Designing an antibody Fv against a SET domain methyltransferase

This site poses a mixed chemical problem: charged side chains, exposed backbone and nonpolar groups lie close together, and each calls for a different partner. The target is a SET domain-containing protein-lysine N-methyltransferase from a Methylobacteriaceae bacterium. Every structure here is computed, and every verdict on binding rests on prediction rather than measurement.

Target sequence: MQNSKNRIETDDFRGPVLGRTRVGRVANKGRGLIAAERIVAGEVIEQNLCLVLDLEEGRAIAATRLRHYVYLWEEAAAGDMLALAMGNLSFCNHSSRPNAKIELDKDRALVGLRAAQNIEAGAEVTIDYDYPLEFTVHE

Starting design: VH: EVQLQQSGPELEKPGASVKISCMASGYTSSKIVFNWVKQSNGKSLEWIGNIAKLGSVARYNQKFKDKATLTVDKSSSTAYMQLKSLTSEDSAVYYCARLEVESKEYEAMDYWGQGTSVTVSS VL: DIVMTQSPATLSVTPGDRVSLSCRASQSDEYNFHWYQQKSHESPRLLIKYIYPVGIPSRFSGSGSGSDFTLSINSVEPEDVGVYYCQNNYGGIVTFGSGTKLEIK

Backbone model:
């Protein structure tokens, strides 16, 4: 068995991508993710380590408000594995016309947000909760 | 666009059980949460509980934890509520309603089913 | 248990009147508070999330903070007849007010 103590232990983590967003109040939504600066389409908005929850842990939190703050990590025959991202991005709200998308980096155990369009400072950053997940694969 | 279609009226005897369905159509998020609400005699609304499609786990108002069982069919986005050991006090209109999907914090119910009348005869 | 105090129980008004409906919760998250309208023979309809209208006529407005909230209609129209309910969510438990019936004299 290779040493699989979670891919986080590799030298591929350069620290989180932070500072481009803040958590703030959004009219009619409560807290949401707000761009702290102008973000250009295609740029990474935020990237953080995540906690990948096993099936039993995911079931336990699904009975609580925490169900709103996790992302699908992996679908399996035994059930869905969920991830709780660190940092601000777990506060990202849904929109049917999102300006960002979620990307997973399973090699580095990261969850990230990438701008799908230009986002002005002060605008809410949104995703489509049902948008197909994208995976980043490193050489 | 979004619609919640509930099953039809039920007439039952005391002691029986009934199972009500609520099918979501239109835009349905994988994070959809179905709420169930009881309205007796056209009066105040009582929250029974909710069930999230994600994880298929229910939360109940303590008053109803021994009366109602909530389930969901993930493939059809259909929620079910079973009411057991029916008495005349269970005669009411029962609504399903979803939590709105644009906010993680505001747990408001933005779409409601048409209601299902349950009548428990003496 | 969370106690919801909604008043008045009934408002009998003339079209054009300005009215206010009050709701107070014994415990509140300060923002997870919402208003619904139920017309005769219809399901409830969400009107206001916290203090923000949800695609409804501009004559409707929400205000308040903490545990005390108000729904205002600045010029009542005949189509506004119905029962108005407030909702509180605290600790994952949903509680509704007893309702305010709005009717035309």

Numbering is sequential along each chain. Binder residues carry VH or VL, and unprefixed residues are the target's. Each round is compared with the working design, the best so far.

1. Problem: Framework residue VL K49 lies against N28 and hydrogen-bonds to its backbone. If VL K49A were made, would predicted binding suffer? Solution: Yes, it would. Alanine keeps no steady contact, probably being too short to reach this loop, and lysine stays.

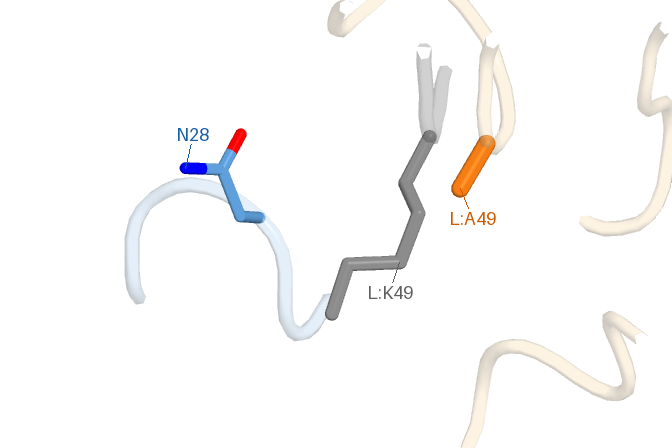
VL K49A beside N28, with the old side chain gray, the new one orange and target residues blue. Throughout, dashed lines are the polar contacts of just the one model drawn; the text goes by what most predictions agree on, which may be fewer bonds.

2. Problem: VH Y106, in CDR-H3, rests on N28, K29 and G30. Sort VH Y106F into one of three bins: stronger, weaker or unchanged predicted binding. Solution: Unchanged. Phenylalanine covers the same residues, suggesting that the hydroxyl adds little. Tyrosine stays.

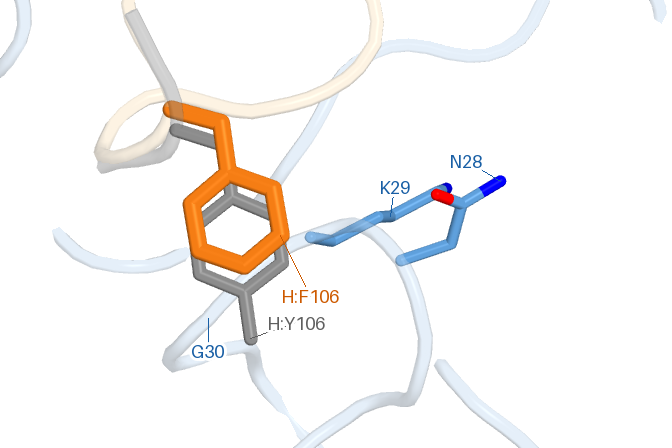
VH Y106F with N28, K29 and G30.

3. Problem: VH E102, in CDR-H3, only grazes K29, N93 and H94. Is the target expected to be bound better with VH E102T? Solution: No, worse. Threonine grazes the same residues and VH R59 gains packing on A63, so the contacts leave the drop unexplained. Glutamate stays.

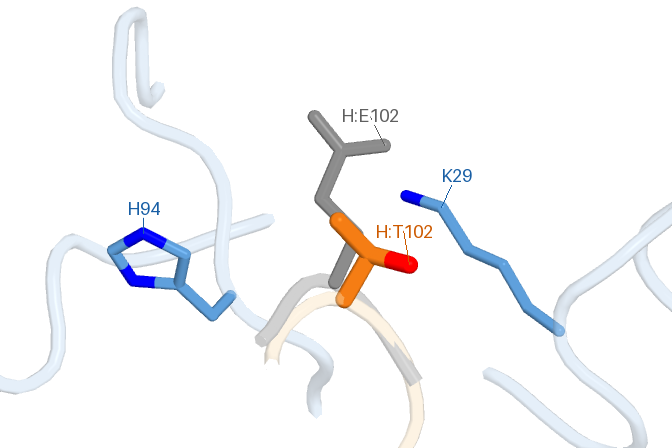
VH E102T near K29 and H94.

4. Problem: VH A52, in CDR-H2, touches R67. Suppose VH A52F were introduced. What would happen to predicted binding? Solution: It would likely improve. The ring packs on both A62 and R67, although VH V33 loses its R67 contact. Broader coverage of this helical surface probably helps, and the mutation joins the working design.

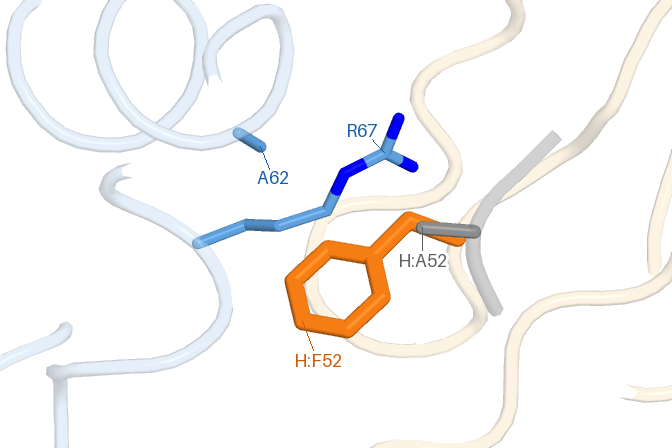
VH A52F with A62 and R67.

5. Problem: VH E107, in CDR-H3, hydrogen-bonds to H68. Evaluate VH E107Y against the working design. Solution: It is predicted to underperform. Tyrosine packs on H68 without the bond, while VH E105 trades its R25 salt bridge for a hydrogen bond to Y69. These shifts may be costly in this setting, and glutamate stays.

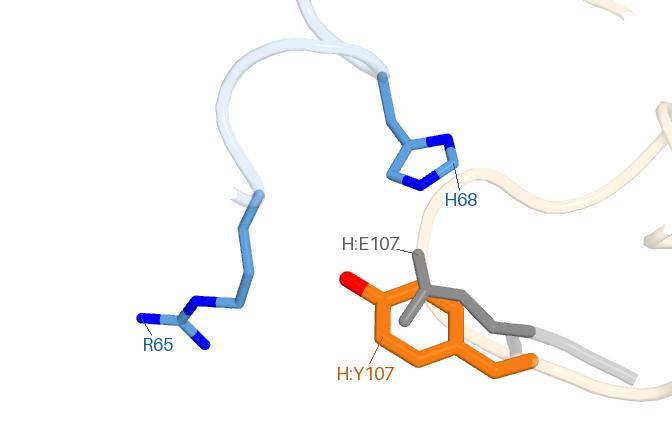
VH E107Y near R65 and H68.

6. Problem: VH S29, in CDR-H1, brushes Y129 and D130. Is VH S29L predicted to strengthen or weaken binding? Solution: Strengthen it. Leucine packs on H94 and D130, plausibly filling space that serine leaves open, and VH K104 switches from packing on Y129 to hydrogen-bonding with it. The mutation is carried forward.

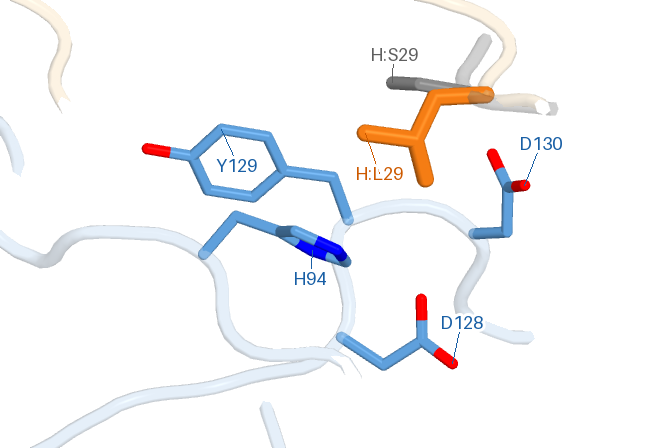
VH S29L with H94, D128, Y129 and D130.

7. Problem: VH K104, in CDR-H3, packs among H68, Y69, F91 and C92, hydrogen-bonding to Y129 and the backbones of H68, S90 and C92. Would VH K104Y make predicted binding suffer? Solution: Yes. Tyrosine retains only packing on H68. The pocket seems to suit a slender chain whose amine can donate to several backbone carbonyls, so lysine stays.

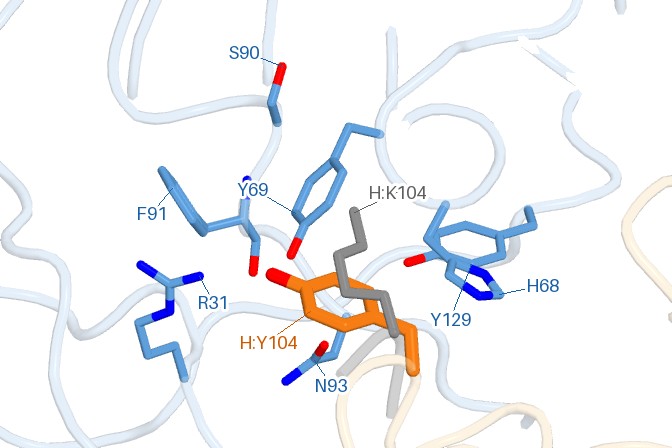
VH K104Y with H68, Y69, S90, F91 and Y129.

8. Problem: VL Y52, in CDR-L2, leans on N28. Which bin suits VL Y52F: stronger, weaker or unchanged predicted binding? Solution: Unchanged. Phenylalanine keeps the contact, so the hydroxyl appears dispensable. The mutation is not adopted in this round.

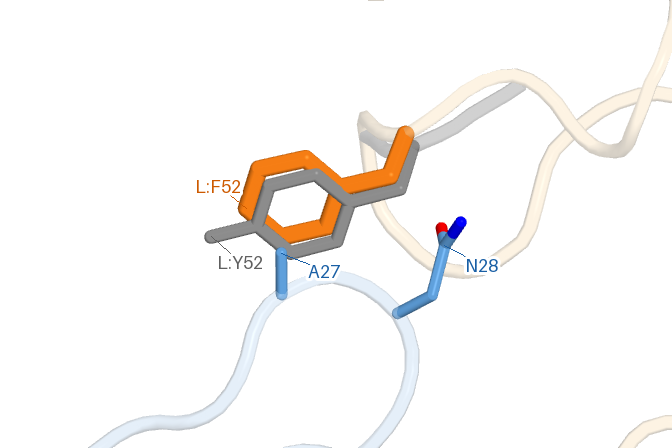
VL Y52F beside A27 and N28.

9. Problem: VH S103, in CDR-H3, packs on K29 and bonds to its backbone, VH E107 bonds to H68, and VL Y52 touches N28. Does VH S103D/E107Y with VL Y52F give better predicted binding? Solution: No, about the same. Aspartate stays against K29 but bonds to the G30 backbone, and the new rings pack on H68 and N28. VH E102 gains contacts with K29, S95 and S96, while VH E105 loses its R25 salt bridge. Gains may offset losses, and the set is dropped.

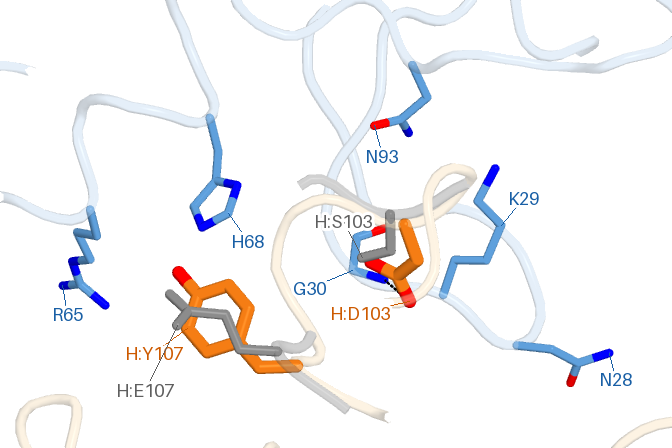
VH S103D/E107Y with K29, G30 and H68.

10. Problem: VH G55, in CDR-H2, bonds through its backbone to D80, VH S103 contacts K29, and VL Y52 contacts N28. Suppose VH G55L/S103D and VL Y52F were introduced. How would predicted binding respond? Solution: It would likely improve. Leucine spans G58, A62, D80 and L82, displacing VH L54 from L82. VH D103, VH E102 and VL F52 make the contacts described in round 9. The added nonpolar packing plausibly helps, but no mutation can be credited alone. All three are kept.

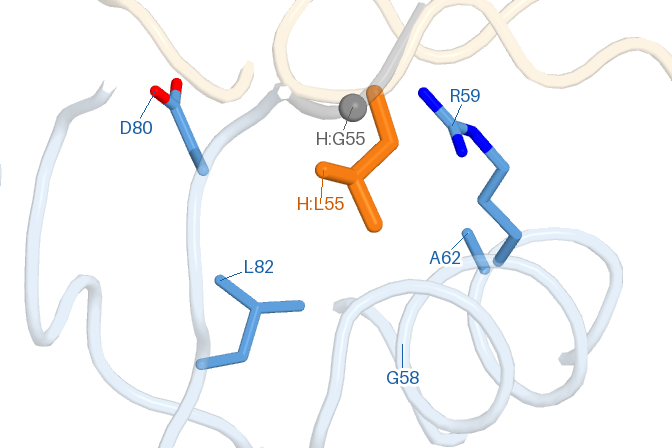
VH G55L with G58, R59, A62, D80 and L82.

11. Problem: VH K31, in CDR-H1, bonds to the V70 backbone and packs on Y129. How does VH K31G compare with the working design? Solution: It is predicted to fall short. Glycine makes no lasting contact, and new contacts from VH Y27 and VH V101 apparently cannot make up for the missing side chain. Lysine stays.

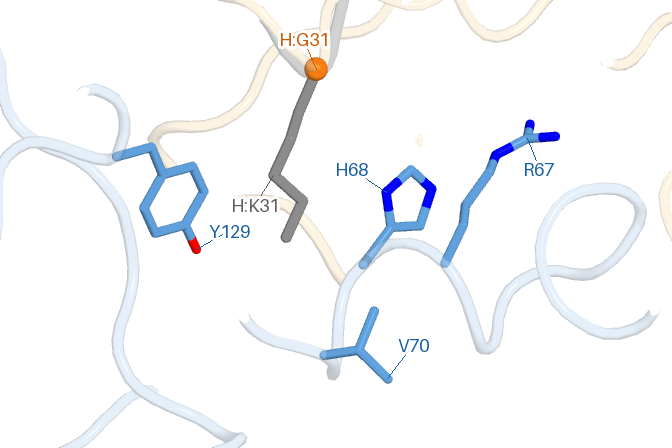
VH K31G with V70 and Y129.

12. Problem: VH L54, in CDR-H2, packs on L72. Is VH L54E predicted to strengthen or weaken binding? Solution: Weaken it greatly. Glutamate gives up that packing and puts a negative charge near D80, while VH Y27 and VH K31 also lose contacts. Repulsion probably compounds the lost hydrophobic contact, and leucine stays.

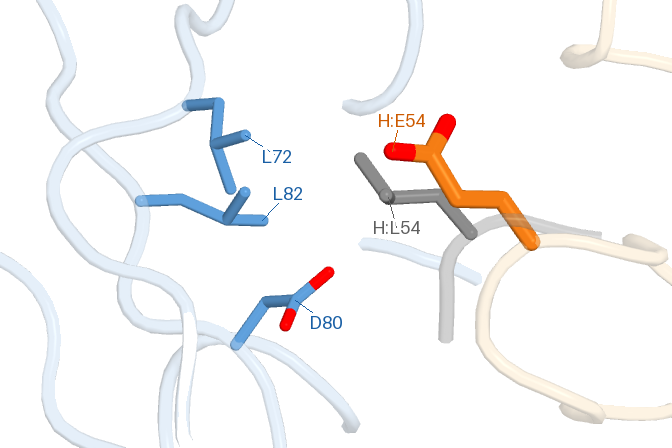
VH L54E near L72, D80 and L82.

13. Problem: VH F52 covers A62 and R67, VH D103 contacts K29 and G30, and VL F52 touches N28. Would predicted binding suffer with VH F52A/D103S and VL F52D? Solution: Yes, severely. Alanine scarcely reaches R67, and serine bonds to the K29 backbone again. VL D52 gains an R25 salt bridge and a bond to the N28 backbone, yet the set fails. Round 4 makes the lost VH ring a suspect, though the effects cannot be separated. None is kept.

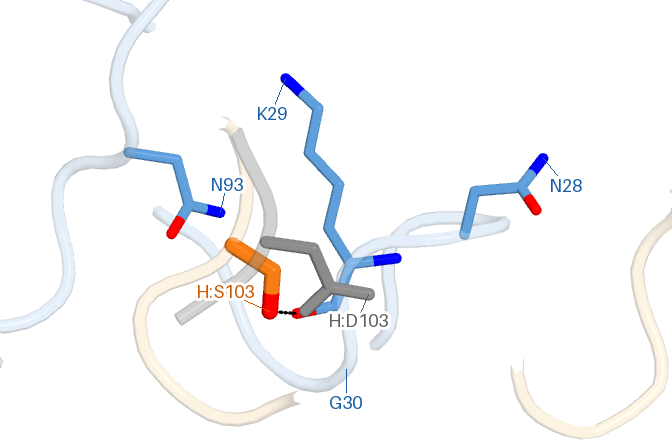
VH D103S with N28, K29, G30 and N93.

14. Problem: VH F52 covers A62 and R67, VH E102 contacts K29, H94, S95 and S96, and VH K104 fills its pocket. Sort VH F52I/E102I/K104I as stronger, weaker or unchanged in predicted binding. Solution: Much weaker. VH I52 misses A62, and VH I102 contacts only H94. VH I104 still packs on H68, Y69 and F91 but lacks the amine's hydrogen bonds. Any of these losses could contribute, and the set is discarded.

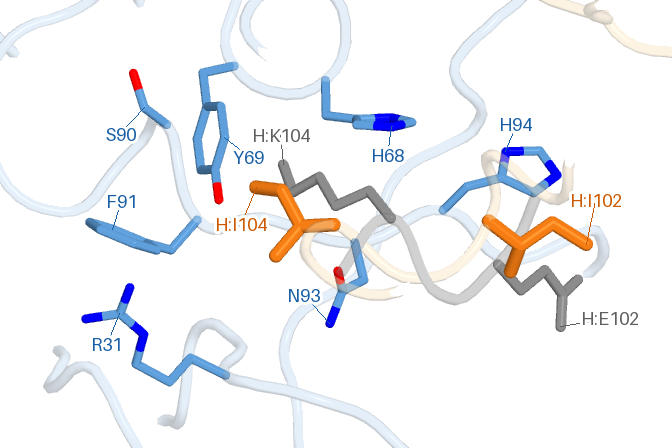
VH K104I/E102I with H68, Y69, S90, F91 and H94.

15. Problem: VH R59, in CDR-H2, bonds to the A63 backbone. Is binding expected to be better with VH R59W? Solution: No, about the same. Tryptophan packs on A63, perhaps making up for the lost bond. Arginine stays.

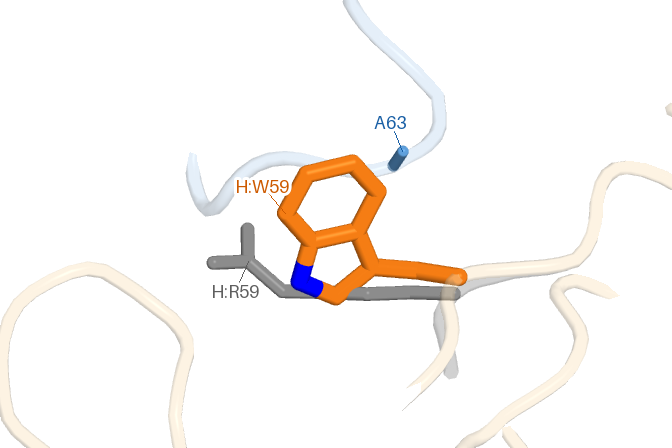
VH R59W beside A63.

16. Problem: VH S30, in CDR-H1, bonds to D130. VH Y106 now bonds to R25 and packs on K29 and G30, and VH E107 bonds to and packs on H68. Suppose VH S30G/Y106H/E107K were introduced. What would happen to predicted binding? Solution: Probably little. Glycine loses D130, histidine touches K29 and bonds to the G30 backbone, and lysine packs on H68. The original hydrogen bonds seem replaceable, at least in this combination. The set is not adopted.

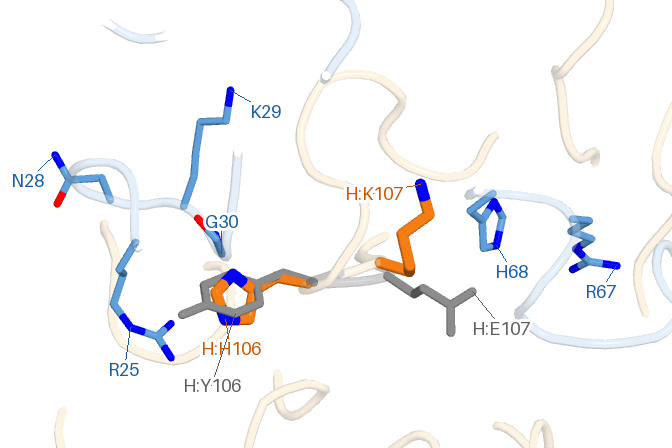
VH Y106H/E107K with R25, K29, G30 and H68.

17. Problem: VH Y106 still contacts R25, K29 and G30. Evaluate VH Y106W against the working design. Solution: It is predicted to match it. Tryptophan packs on R25, N28, K29 and G30 without the hydrogen bond, suggesting that this surface accepts various rings. Tyrosine stays.

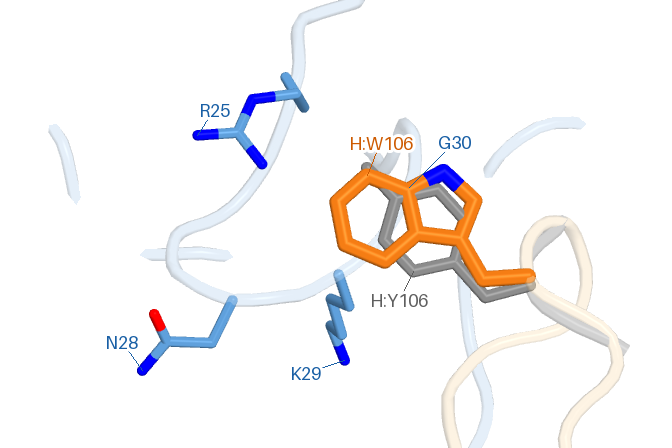
VH Y106W with R25, N28, K29 and G30.

The best design is the one from round 10, carrying VH S29L/A52F/G55L/S103D and VL Y52F. Its modelled interface is confident, and it is predicted to bind far better than the starting design.

Final design: VH: EVQLQQSGPELEKPGASVKISCMASGYTLSKIVFNWVKQSNGKSLEWIGNIFKLLSVARYNQKFKDKATLTVDKSSSTAYMQLKSLTSEDSAVYYCARLEVEDKEYEAMDYWGQGTSVTVSS VL: DIVMTQSPATLSVTPGDRVSLSCRASQSDEYNFHWYQQKSHESPRLLIKYIFPVGIPSRFSGSGSGSDFTLSINSVEPEDVGVYYCQNNYGGIVTFGSGTKLEIK

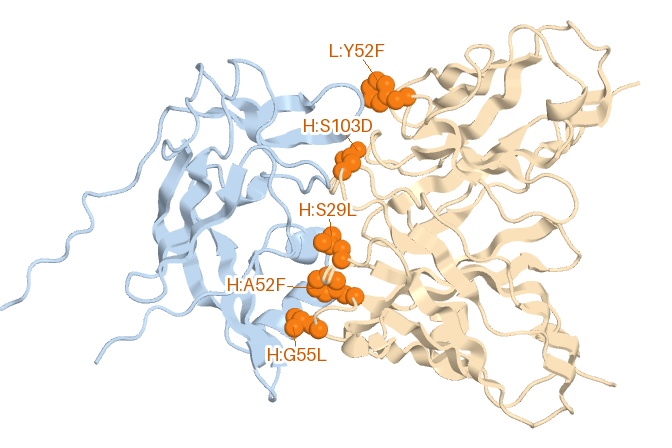
The final complex, with the target pale blue, the binder pale orange and side chains that differ from the start as orange spheres.

The predictions favor a binder that combines nonpolar packing with well-placed lysines. For packing, they favor phenylalanine at VH 52 over A62 and R67, leucine at VH 29 against H94 and D130, and leucine at VH 54 against L72. Leucine at VH 55 and aspartate at VH 103 belong to the best design, though neither is tested alone.

For polar contacts, they favor lysine at VH 104 and VH 31, where it bonds to target backbone. Lysine at VL 49 and glutamate at VH 102 also beat their replacements when tested in the starting design. VH 106 accepts several aromatic rings, VL 52 takes tyrosine or phenylalanine, and VH 59 takes arginine or tryptophan.

The predictions argue against stripping the side chains from VH K31 or VL K49, placing tyrosine alone at VH 107, giving up the amine at VH 104, and especially putting a negative charge at VH 54, next to the target's D80.